# Reshaping a minibinder against a bacterial AtuA-related protein

The target is a bacterial AtuA-related protein, or possibly one domain of it: MPKVMLKDVCHARSGDKGDTVNLGLLCYDPADYDWVKQHVTAEAVLKHFAPLAKGPARRFELPNLSAFNFLIEHALDGGVTKALMIDGHGKGYSACLLEMMIDCDVAPKGLASRGHPGQPTGEAA

The starting design is an 85-residue helical minibinder: MSKLEKKVKKIEKKAKELKKLMKKYGKEFLEKYQIIKNIVERIKKGYKDKESIIEKYGEEAFENILDAAIGYFDELKDAIKDLKN

Folding the sequences together gives this model.
């Protein structure tokens, strides 16, 4: 049963206004868009940031870019000082998102065809 | 020049720089350039359709995707430097 770190499939960037965090998530390979759509739901993202973010979280799909955007409300509530110290209005939330570990039945197609992260061979799936 | 346009041009410029660096460090890295090329193509296509994207999701959502591409290209550049050791 594969376990995939999100950073191996996507890159991410965050911004914020007030206590709402806006996360952009861009797939390296369009072939992995559907895999990310299946596994990286708004609920999964909010759970990943618990208890720092209270939500709600919403996901927007940008299929022509093979990308997603997440809005996470109350991302600074309850632990506002800690969240501000960690994030610094940017890179901390996106770096944290990319560390998300995903248990999956089938590895992402684009990643599988290029091989496992850290392997130079690029074996076809 | 708009903020979005500046970022798209930055992405194109960084992709060209990466192509040059990757040629310098061998065939394996050049094969991986296809990912970079595809990202640039998607960004340019999205920019041509930016009014629709901005109306549906807001300018900040598109901007964050552009910043993700920039960040990724910067990480690739740093990774290539580390291989030089």
């Amino acid at each position: 049963m594969p376990k995939v770190m999100l950073k191996d499939v996507c890159h991410a960037r965050s911004g914020d206004k007030g206590d709402t965090v806006n996360l952009g998530l861009l797939c390296y390979d369009p072939a992995d868009y559907d895999w990310v759509k299946q596994h990286v739901t708004a609920e999964a993202v909010l759970k990943h940031f618990a208890p720092l973010a209270k939500g709600p979280a919403r996901r927007f799909e940008l299929p022509n870019l093979s990308a997603f955007n997440f809005l996470i409300e109350h991302a600074l509530d309850g632990g506002v000082t800690k969240a501000l110290m960690i994030d610094g209005h940017g890179k901390g939330y996106s770096a944290c998102l990319l560390e998300m570990m995903i248990d999956c039945d089938v590895a992402p197609k684009g990643l599988a065809s290029r091989g496992h992260p850290g392997q130079p061979t690029g074996e076809a799936a | 020049m708009s903020k979005l346009e500046k970022k798209v041009k930055k992405i194109e410029k960084k992709a060209k720089e990466l192509k040059k660096l990757m040629k310098k460090y061998g065939k394996e890295f050049l094969e991986k350039y296809q990912i970079i090329k595809n990202i640039v193509e998607r960004i340019k296509k999205g920019y041509k359709d930016k009014e629709s994207i901005i109306e549906k999701y807001g300018e900040e959502a598109f901007e964050n995707i552009l910043d993700a591409a920039i960040g990724y290209f910067d990480e690739l550049k740093d990774a290539i430097k580390d291989l030089k050791n």

The binder's second and third helices lie against target strands carrying His11, Asn22, Leu26, Phe60, Leu62 and Asn69. The site also includes the target's loop residue Tyr28 and its helical residues Pro30 and Leu65.

Every structure and change in binding described here is computed, not measured. Each trial mutates the binder and is compared with the parent, the best design up to that point.

## 1. Arg42 to Tyr, Glu75 to His

Once these mutations are made, the binder is predicted to grip the target about as tightly as the parent does.

Arg42, in helix 2, hydrogen-bonds to the target backbone at Cys27, Tyr28 and Leu65. Tyrosine keeps only the Cys27 bond, while His75, in helix 3, gives up glutamate's contact with target His11. The binder may compensate elsewhere: its Asn38 now bonds to the backbone of target Tyr28, and its Ile39 meets target Leu26.

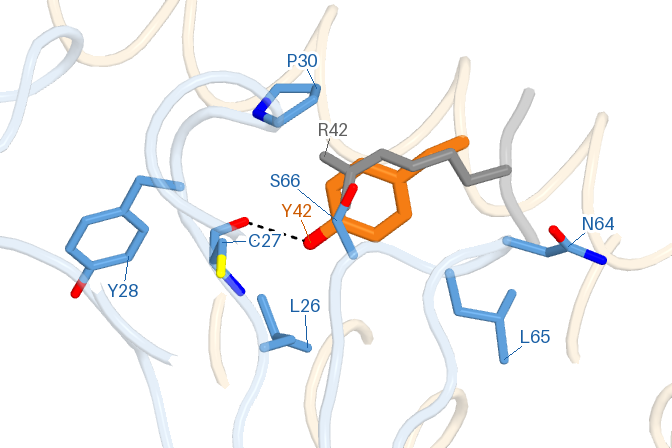
Arg42 to Tyr near target Cys27, Tyr28 and Leu65, with the old side chain gray, the new one orange and target residues blue. Each close-up shows one of several predicted models, with close polar atoms joined by dashes; only those that persist from model to model count as bonds in the text.

## 2. Ile39 to Val, Ile65 to Val

With both isoleucines shortened, predicted affinity worsens.

Position 39, in helix 2, only grazes the target either way. In helix 3, Ile65 rests on target Gly24, Leu26 and Ala67, whereas valine touches Leu65 and Ala67. Each mutation removes a little hydrophobic surface, but the trial cannot show which one matters.

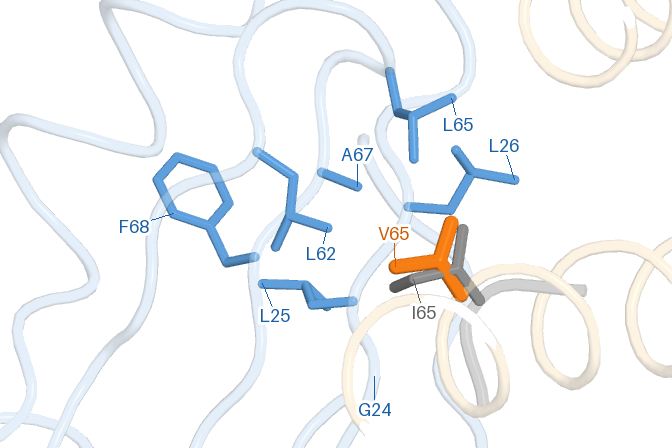
Ile65 to Val beside target Gly24, Leu26, Leu65 and Ala67.

## 3. Tyr72 to Leu, Glu75 to His

What this pair produces is weaker predicted binding.

Leucine touches target His11 and Tyr28, as Tyr72 does from helix 3, and His75 again finds no steady partner. Binder Ile65 also loses target Leu26. Since His75 is tolerated in trial 1, suspicion falls on Leu72, which may fit these target rings less well than a flat aromatic side chain does.

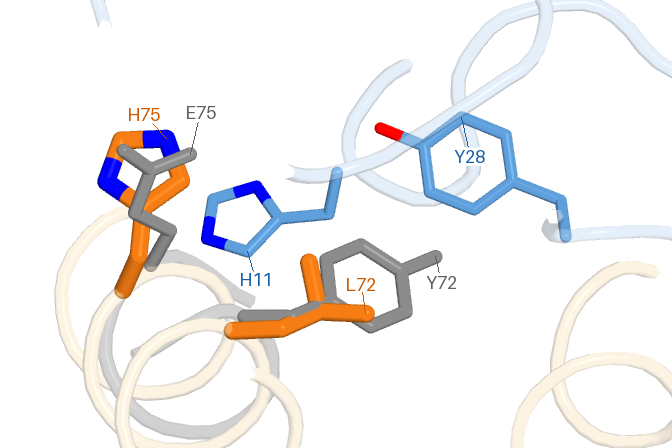
Tyr72 to Leu and Glu75 to His, with target His11 and Tyr28.

## 4. Glu28 to Lys, Lys50 to Arg, Ala61 to Ile, Ile65 to Val

Binding-wise, this variant is predicted to be improved.

Neither Lys28, in a binder loop, nor Arg50, in helix 2, holds a steady contact. In helix 3, Ala61 reaches only target Asn69, but isoleucine extends to Phe60 and Leu71 as well. Val65 settles against target Leu62, Leu65 and Ala67, and binder Tyr72 gains a hydrogen bond involving backbone with target His11.

Covering more hydrophobic surface from position 61 is a plausible source of the gain, though no mutation is tested alone. All four carry forward into the new parent.

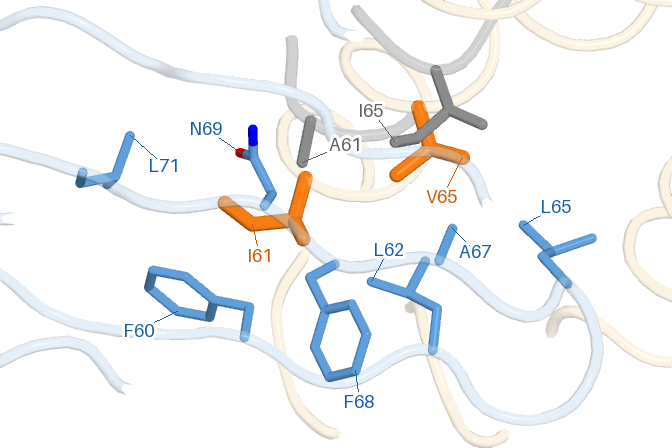
Ala61 to Ile and Ile65 to Val among target Phe60, Leu62, Leu65, Ala67, Asn69 and Leu71.

## 5. Asn38 to Val, Arg42 to Trp, Gly46 to Asn, Val65 to Phe

The predicted effect of these mutations on binding is strongly negative.

The variant has no reliable placement on the target, so only the parent's contacts offer clues. There, Asn38 leans on target Pro30, Arg42 bonds to the target backbone, and Gly46 lies close to target Asn64 and Leu65. Losing arginine's hydrogen bonds while adding bulk at 42, 46 and 65 may keep the helices from seating.

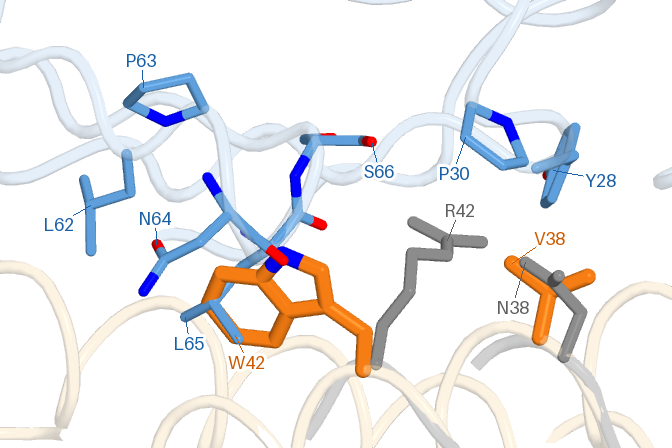
Arg42 to Trp and Asn38 to Val, laid onto the parent's pose near target Tyr28, Pro30 and Leu65.

## 6. Asn64 to Asp, Val65 to Phe

Once these helix 3 neighbours are changed, the binder is expected to hold the target far more loosely than the parent does.

Binder Asn64 touches and hydrogen-bonds to target Asn22 and Asn69. Aspartate, which lacks the amide's donor group, keeps only the Asn22 bond. Phe65 reaches target Leu26 instead of Leu62, and binder Arg42 loses its bond to target Tyr28. A poorly paired charge, an oversized ring or both could be responsible.

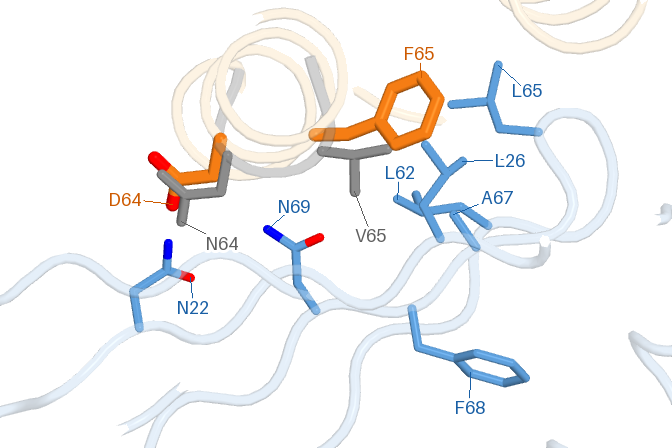
Asn64 to Asp and Val65 to Phe, with target Asn22, Leu26, Leu62 and Asn69.

## 7. Arg42 to Val, Ala69 to Leu

With this pair in place, predicted affinity falls sharply.

No dependable model of the complex emerges. Valine's side chain has neither arginine's reach nor its hydrogen-bond donors, so it probably leaves the target backbone unpaired. Leu69 also adds bulk to helix 3, where alanine only skims target Leu26, and its share of the loss is unknown.

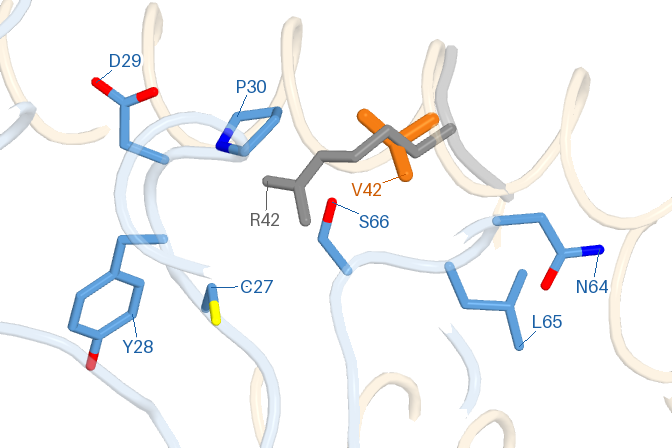
Arg42 to Val near target Cys27, Tyr28, Pro30 and Leu65.

## 8. Phe29 to Leu, Tyr72 to Arg

What these mutations produce is much weaker predicted binding.

The binder's position on the target is again uncertain. Phe29, a loop residue, has no steady target contact in the parent, whereas Tyr72 lies against target His11 and Tyr28. Exchanging that ring for a flexible, charged chain is the likelier cause, although Leu29 could affect the binder's own fold.

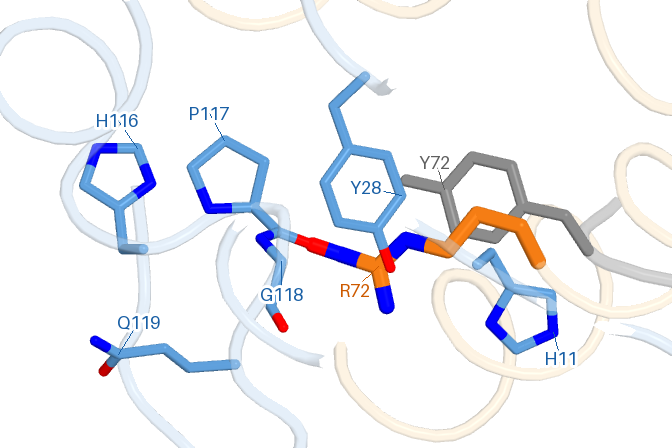
Tyr72 to Arg beside target His11 and Tyr28.

## 9. Phe29 to Leu, Ala68 to Val, Tyr72 to His, Leu83 to Tyr

In predicted binding, this variant is impaired.

Leu29 and Tyr83 make no lasting target contact. In helix 3, Ala68 touches only target Gly24, while valine also meets His11, Ala12, Arg13 and Leu26. His72 stays against target His11 and Tyr28 but loses the hydrogen bond, and binder Glu75 leaves His11. More contacts need not mean a better fit: valine may crowd the strands, or histidine may be too small a substitute for tyrosine.

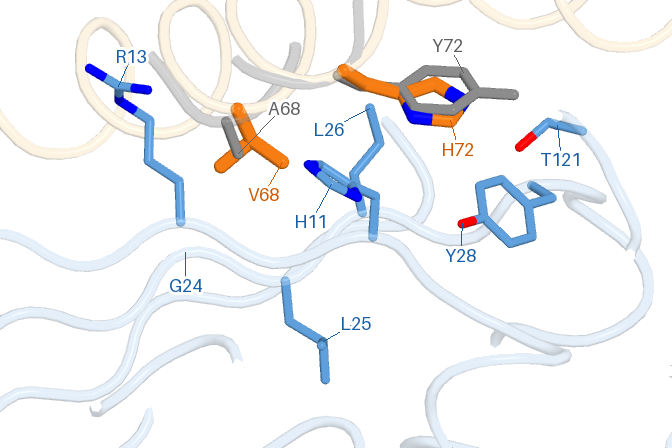
Ala68 to Val and Tyr72 to His, with target His11, Arg13, Gly24, Leu26 and Tyr28.

## 10. Arg42 to Met, Ala69 to Phe

The effect of this pair on computed binding is negative.

Methionine touches target Asn64 and Leu65 but makes none of arginine's hydrogen bonds. Phe69 gains target Leu26, yet binder Ile35, Asn38 and Ile39 lose target Tyr28, Pro30 and Leu26, respectively. Helix 2 appears to loosen, whether from losing its polar anchor or from the added ring.

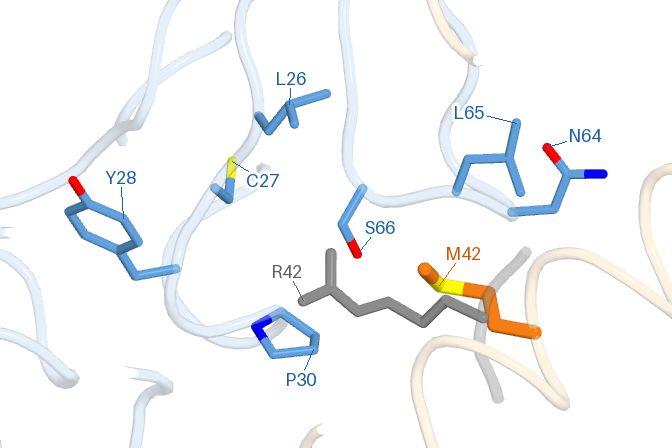
Arg42 to Met near target Cys27, Tyr28, Asn64 and Leu65.

## 11. Lys28 to Met, Glu31 to Gln, Val65 to Ile, Leu83 to Lys

Once these mutations are made, the modelled grip on the target is about as tight as the parent's.

Met28 hydrogen-bonds through its backbone to Thr121, near the target's C-terminus, while Gln31 and Lys83 merely brush that region. Ile65 trades target Leu62 for Gly24, keeping Leu65 and Ala67. Position 65 seems to accept either branched residue, and the peripheral contacts bring no evident net benefit.

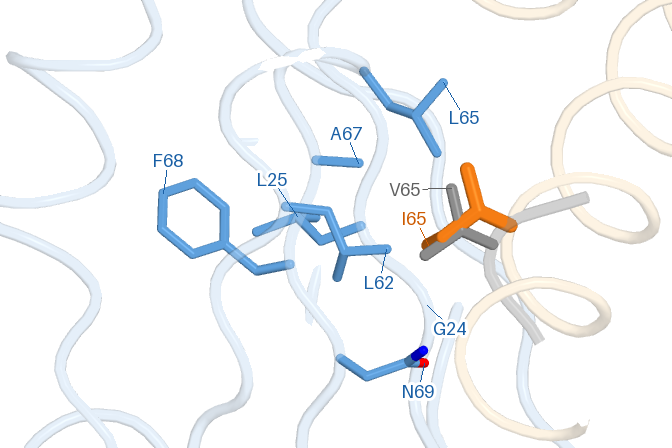
Val65 to Ile among target Gly24, Leu62, Leu65 and Ala67.

## 12. Ile43 to Val, Tyr57 to Val

With these two valines in helix 2, predicted affinity improves.

Position 43 only grazes target Leu65, before and after. Tyr57 rests on target Phe60, whereas valine touches both Phe60 and Leu62, the latter no longer contacted by binder Ile53. A compact side chain may sit more comfortably against this strand, though Val43 could also contribute. Both mutations carry forward into the new parent.

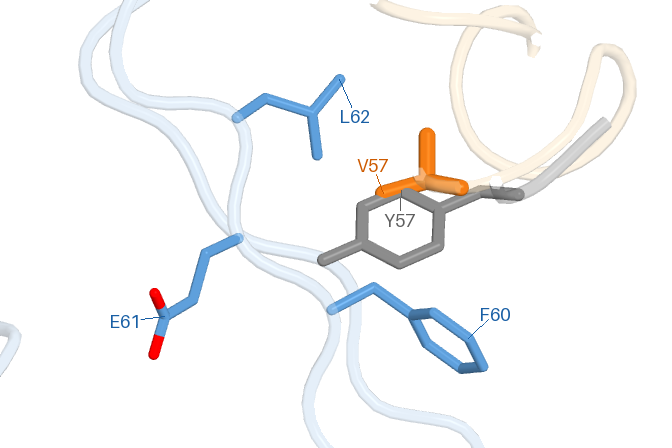
Tyr57 to Val beside target Phe60, Glu61 and Leu62.

## 13. Ile35 to Leu, Ala69 to Val

What these mutations produce is essentially unaltered predicted binding.

Leu35, in helix 2, keeps target Tyr28 and adds Gly118, and Val69 meets target Leu26. Meanwhile, binder Val57 loses target Leu62, binder Val65 loses target Leu65, and binder Tyr72 switches its hydrogen bonding from target His11 to Gly118. These modest hydrophobic swaps seem to redistribute contacts without improving the fit.

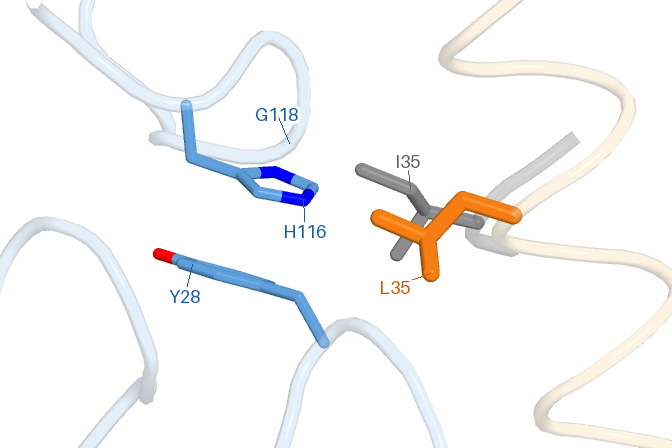
Ile35 to Leu with target Tyr28, His116 and Gly118.

## 14. Arg42 to Lys, Ile61 to Ala

As far as predicted binding goes, this variant is impaired.

Lysine preserves the positive charge and the bonds to the target backbone at Cys27 and Leu65, but misses Tyr28. Ala61 retains target Asn69 and loses Phe60 and Leu71. Because trial 1 tolerates a larger loss of hydrogen bonds at 42, the uncovered hydrophobic patch is an attractive explanation, though not an isolated one.

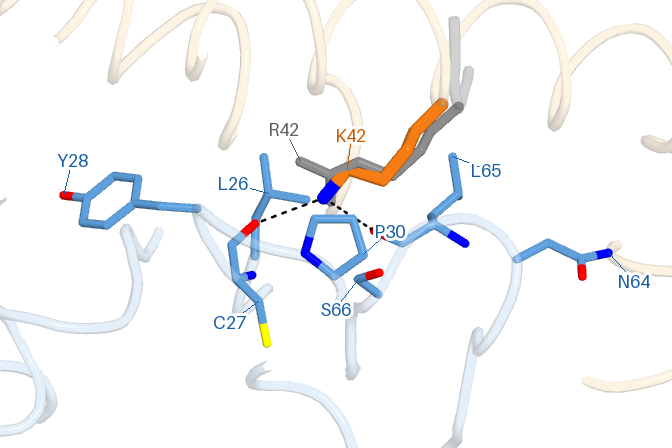
Arg42 to Lys near target Cys27, Tyr28 and Leu65.

## 15. Arg42 to Lys, Lys56 to Glu, Ile61 to Ala, Tyr72 to Arg

The expected effect of this combination on binding is strongly negative.

The complex cannot be modelled with confidence. This is the previous variant plus Glu56 and Arg72, so those additions appear to deepen the loss. Arg72 removes the ring beside target His11 and Tyr28, as in trial 8. Glu56 puts a negative charge near target Glu61, which may repel it.

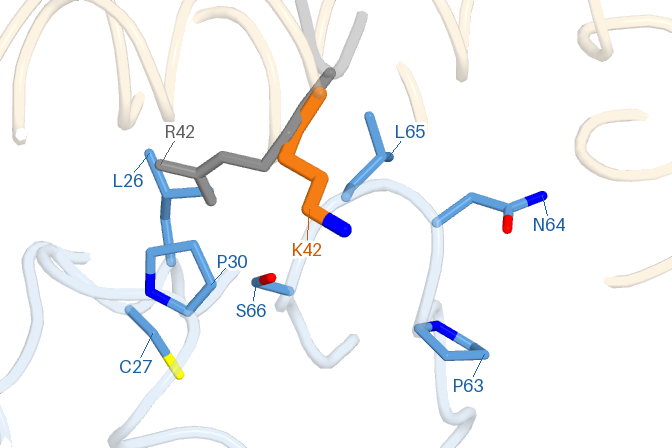
Arg42 to Lys with target Cys27, Pro30, Leu65 and Ser66.

## 16. Arg42 to Trp, Val57 to Met, Phe62 to Met, Asn64 to Tyr

Once these mutations are made, the binder is predicted to grip the target far more loosely than the parent does.

Trp42 lies on target Leu26 and Leu65 without bonding to the backbone. Met57 keeps valine's partners, but Met62, in helix 3, largely loses phenylalanine's hold on target Leu65. Tyr64 touches target Gly15 and Asn22 and abandons the Asn69 bond. Bulky rings apparently cannot make up for the lost polar pairing, although the blame cannot be divided.

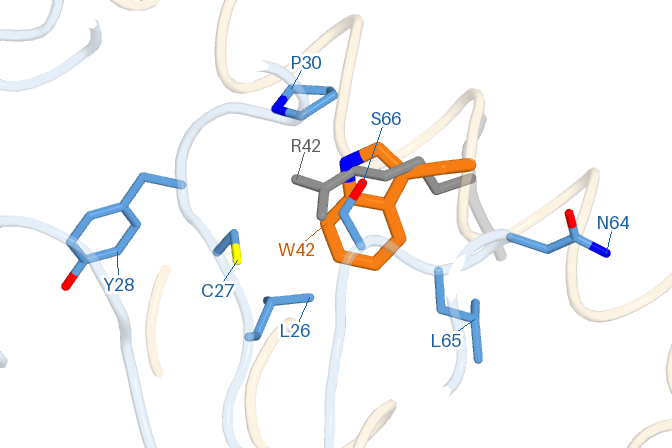
Arg42 to Trp near target Leu26, Cys27, Tyr28 and Leu65.

## 17. Lys56 to Thr, Val57 to Asp

With these helix 2 mutations, predicted affinity is maintained.

Thr56 loses lysine's faint contact with target Glu61 and Pro63. Asp57 keeps target Phe60 but not Leu62, while binder residues 29, 31 and 32 pick up contacts near the target's C-terminus. The contacts do not clearly explain why a charge is tolerated here, but position 57 apparently need not be hydrophobic.

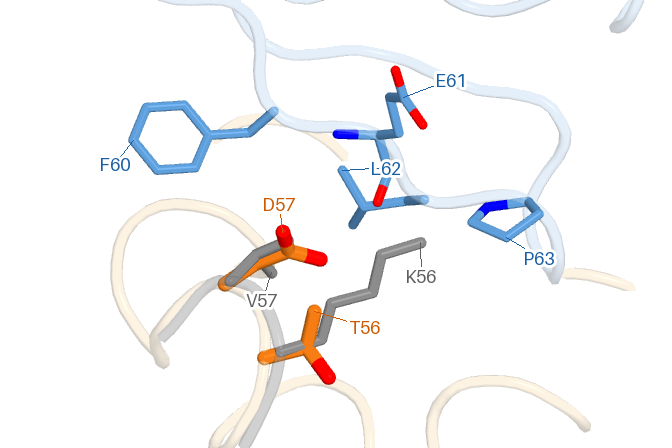
Lys56 to Thr and Val57 to Asp beside target Phe60, Glu61, Leu62 and Pro63.

## The resulting design

The best design comes from trial 12. It carries Glu28 to Lys, Ile43 to Val, Lys50 to Arg, Tyr57 to Val, Ala61 to Ile and Ile65 to Val. Its interface is modelled with confidence, and it is predicted to bind more tightly than the starting design.

Its sequence is: MSKLEKKVKKIEKKAKELKKLMKKYGKKFLEKYQIIKNIVERVKKGYKDRESIIEKVGEEIFENVLDAAIGYFDELKDAIKDLKN

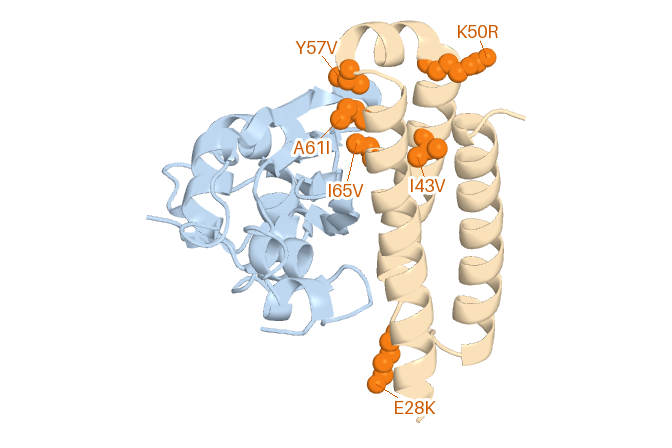
The whole final complex, with the target pale blue, the binder pale orange and side chains that differ from the start as orange spheres.

## What this target wants from a binder

Because mutations are always tested in groups, these preferences are inferences.

On helix 2, the predictions favor arginine at 42, donating hydrogen bonds to the target backbone at Cys27, Tyr28 and Leu65. Tyrosine is tolerated in one setting, but variants with lysine, methionine, valine or tryptophan all fare worse. Binder Ile35, Asn38 and Ile39 add packing against target Tyr28, Pro30 and Leu26. A compact residue suits position 57, beside target Phe60.

On helix 3, they favor branched hydrophobic side chains: isoleucine at 61, over target Phe60 and Leu71, and valine or isoleucine at 65, against target Leu65 and Ala67. They also favor keeping Phe62 on target Leu65, the Asn64 amide paired with target Asn69, a small Ala68 over target Gly24, and the Tyr72 ring against target His11 and Tyr28.

The predictions argue against removing hydrogen-bond donors at 42, replacing Asn64 or Tyr72, shrinking Ile61, and placing phenylalanine at 65 or anything larger than valine at 69. Extra contacts near the target's C-terminus bring no clear predicted gain.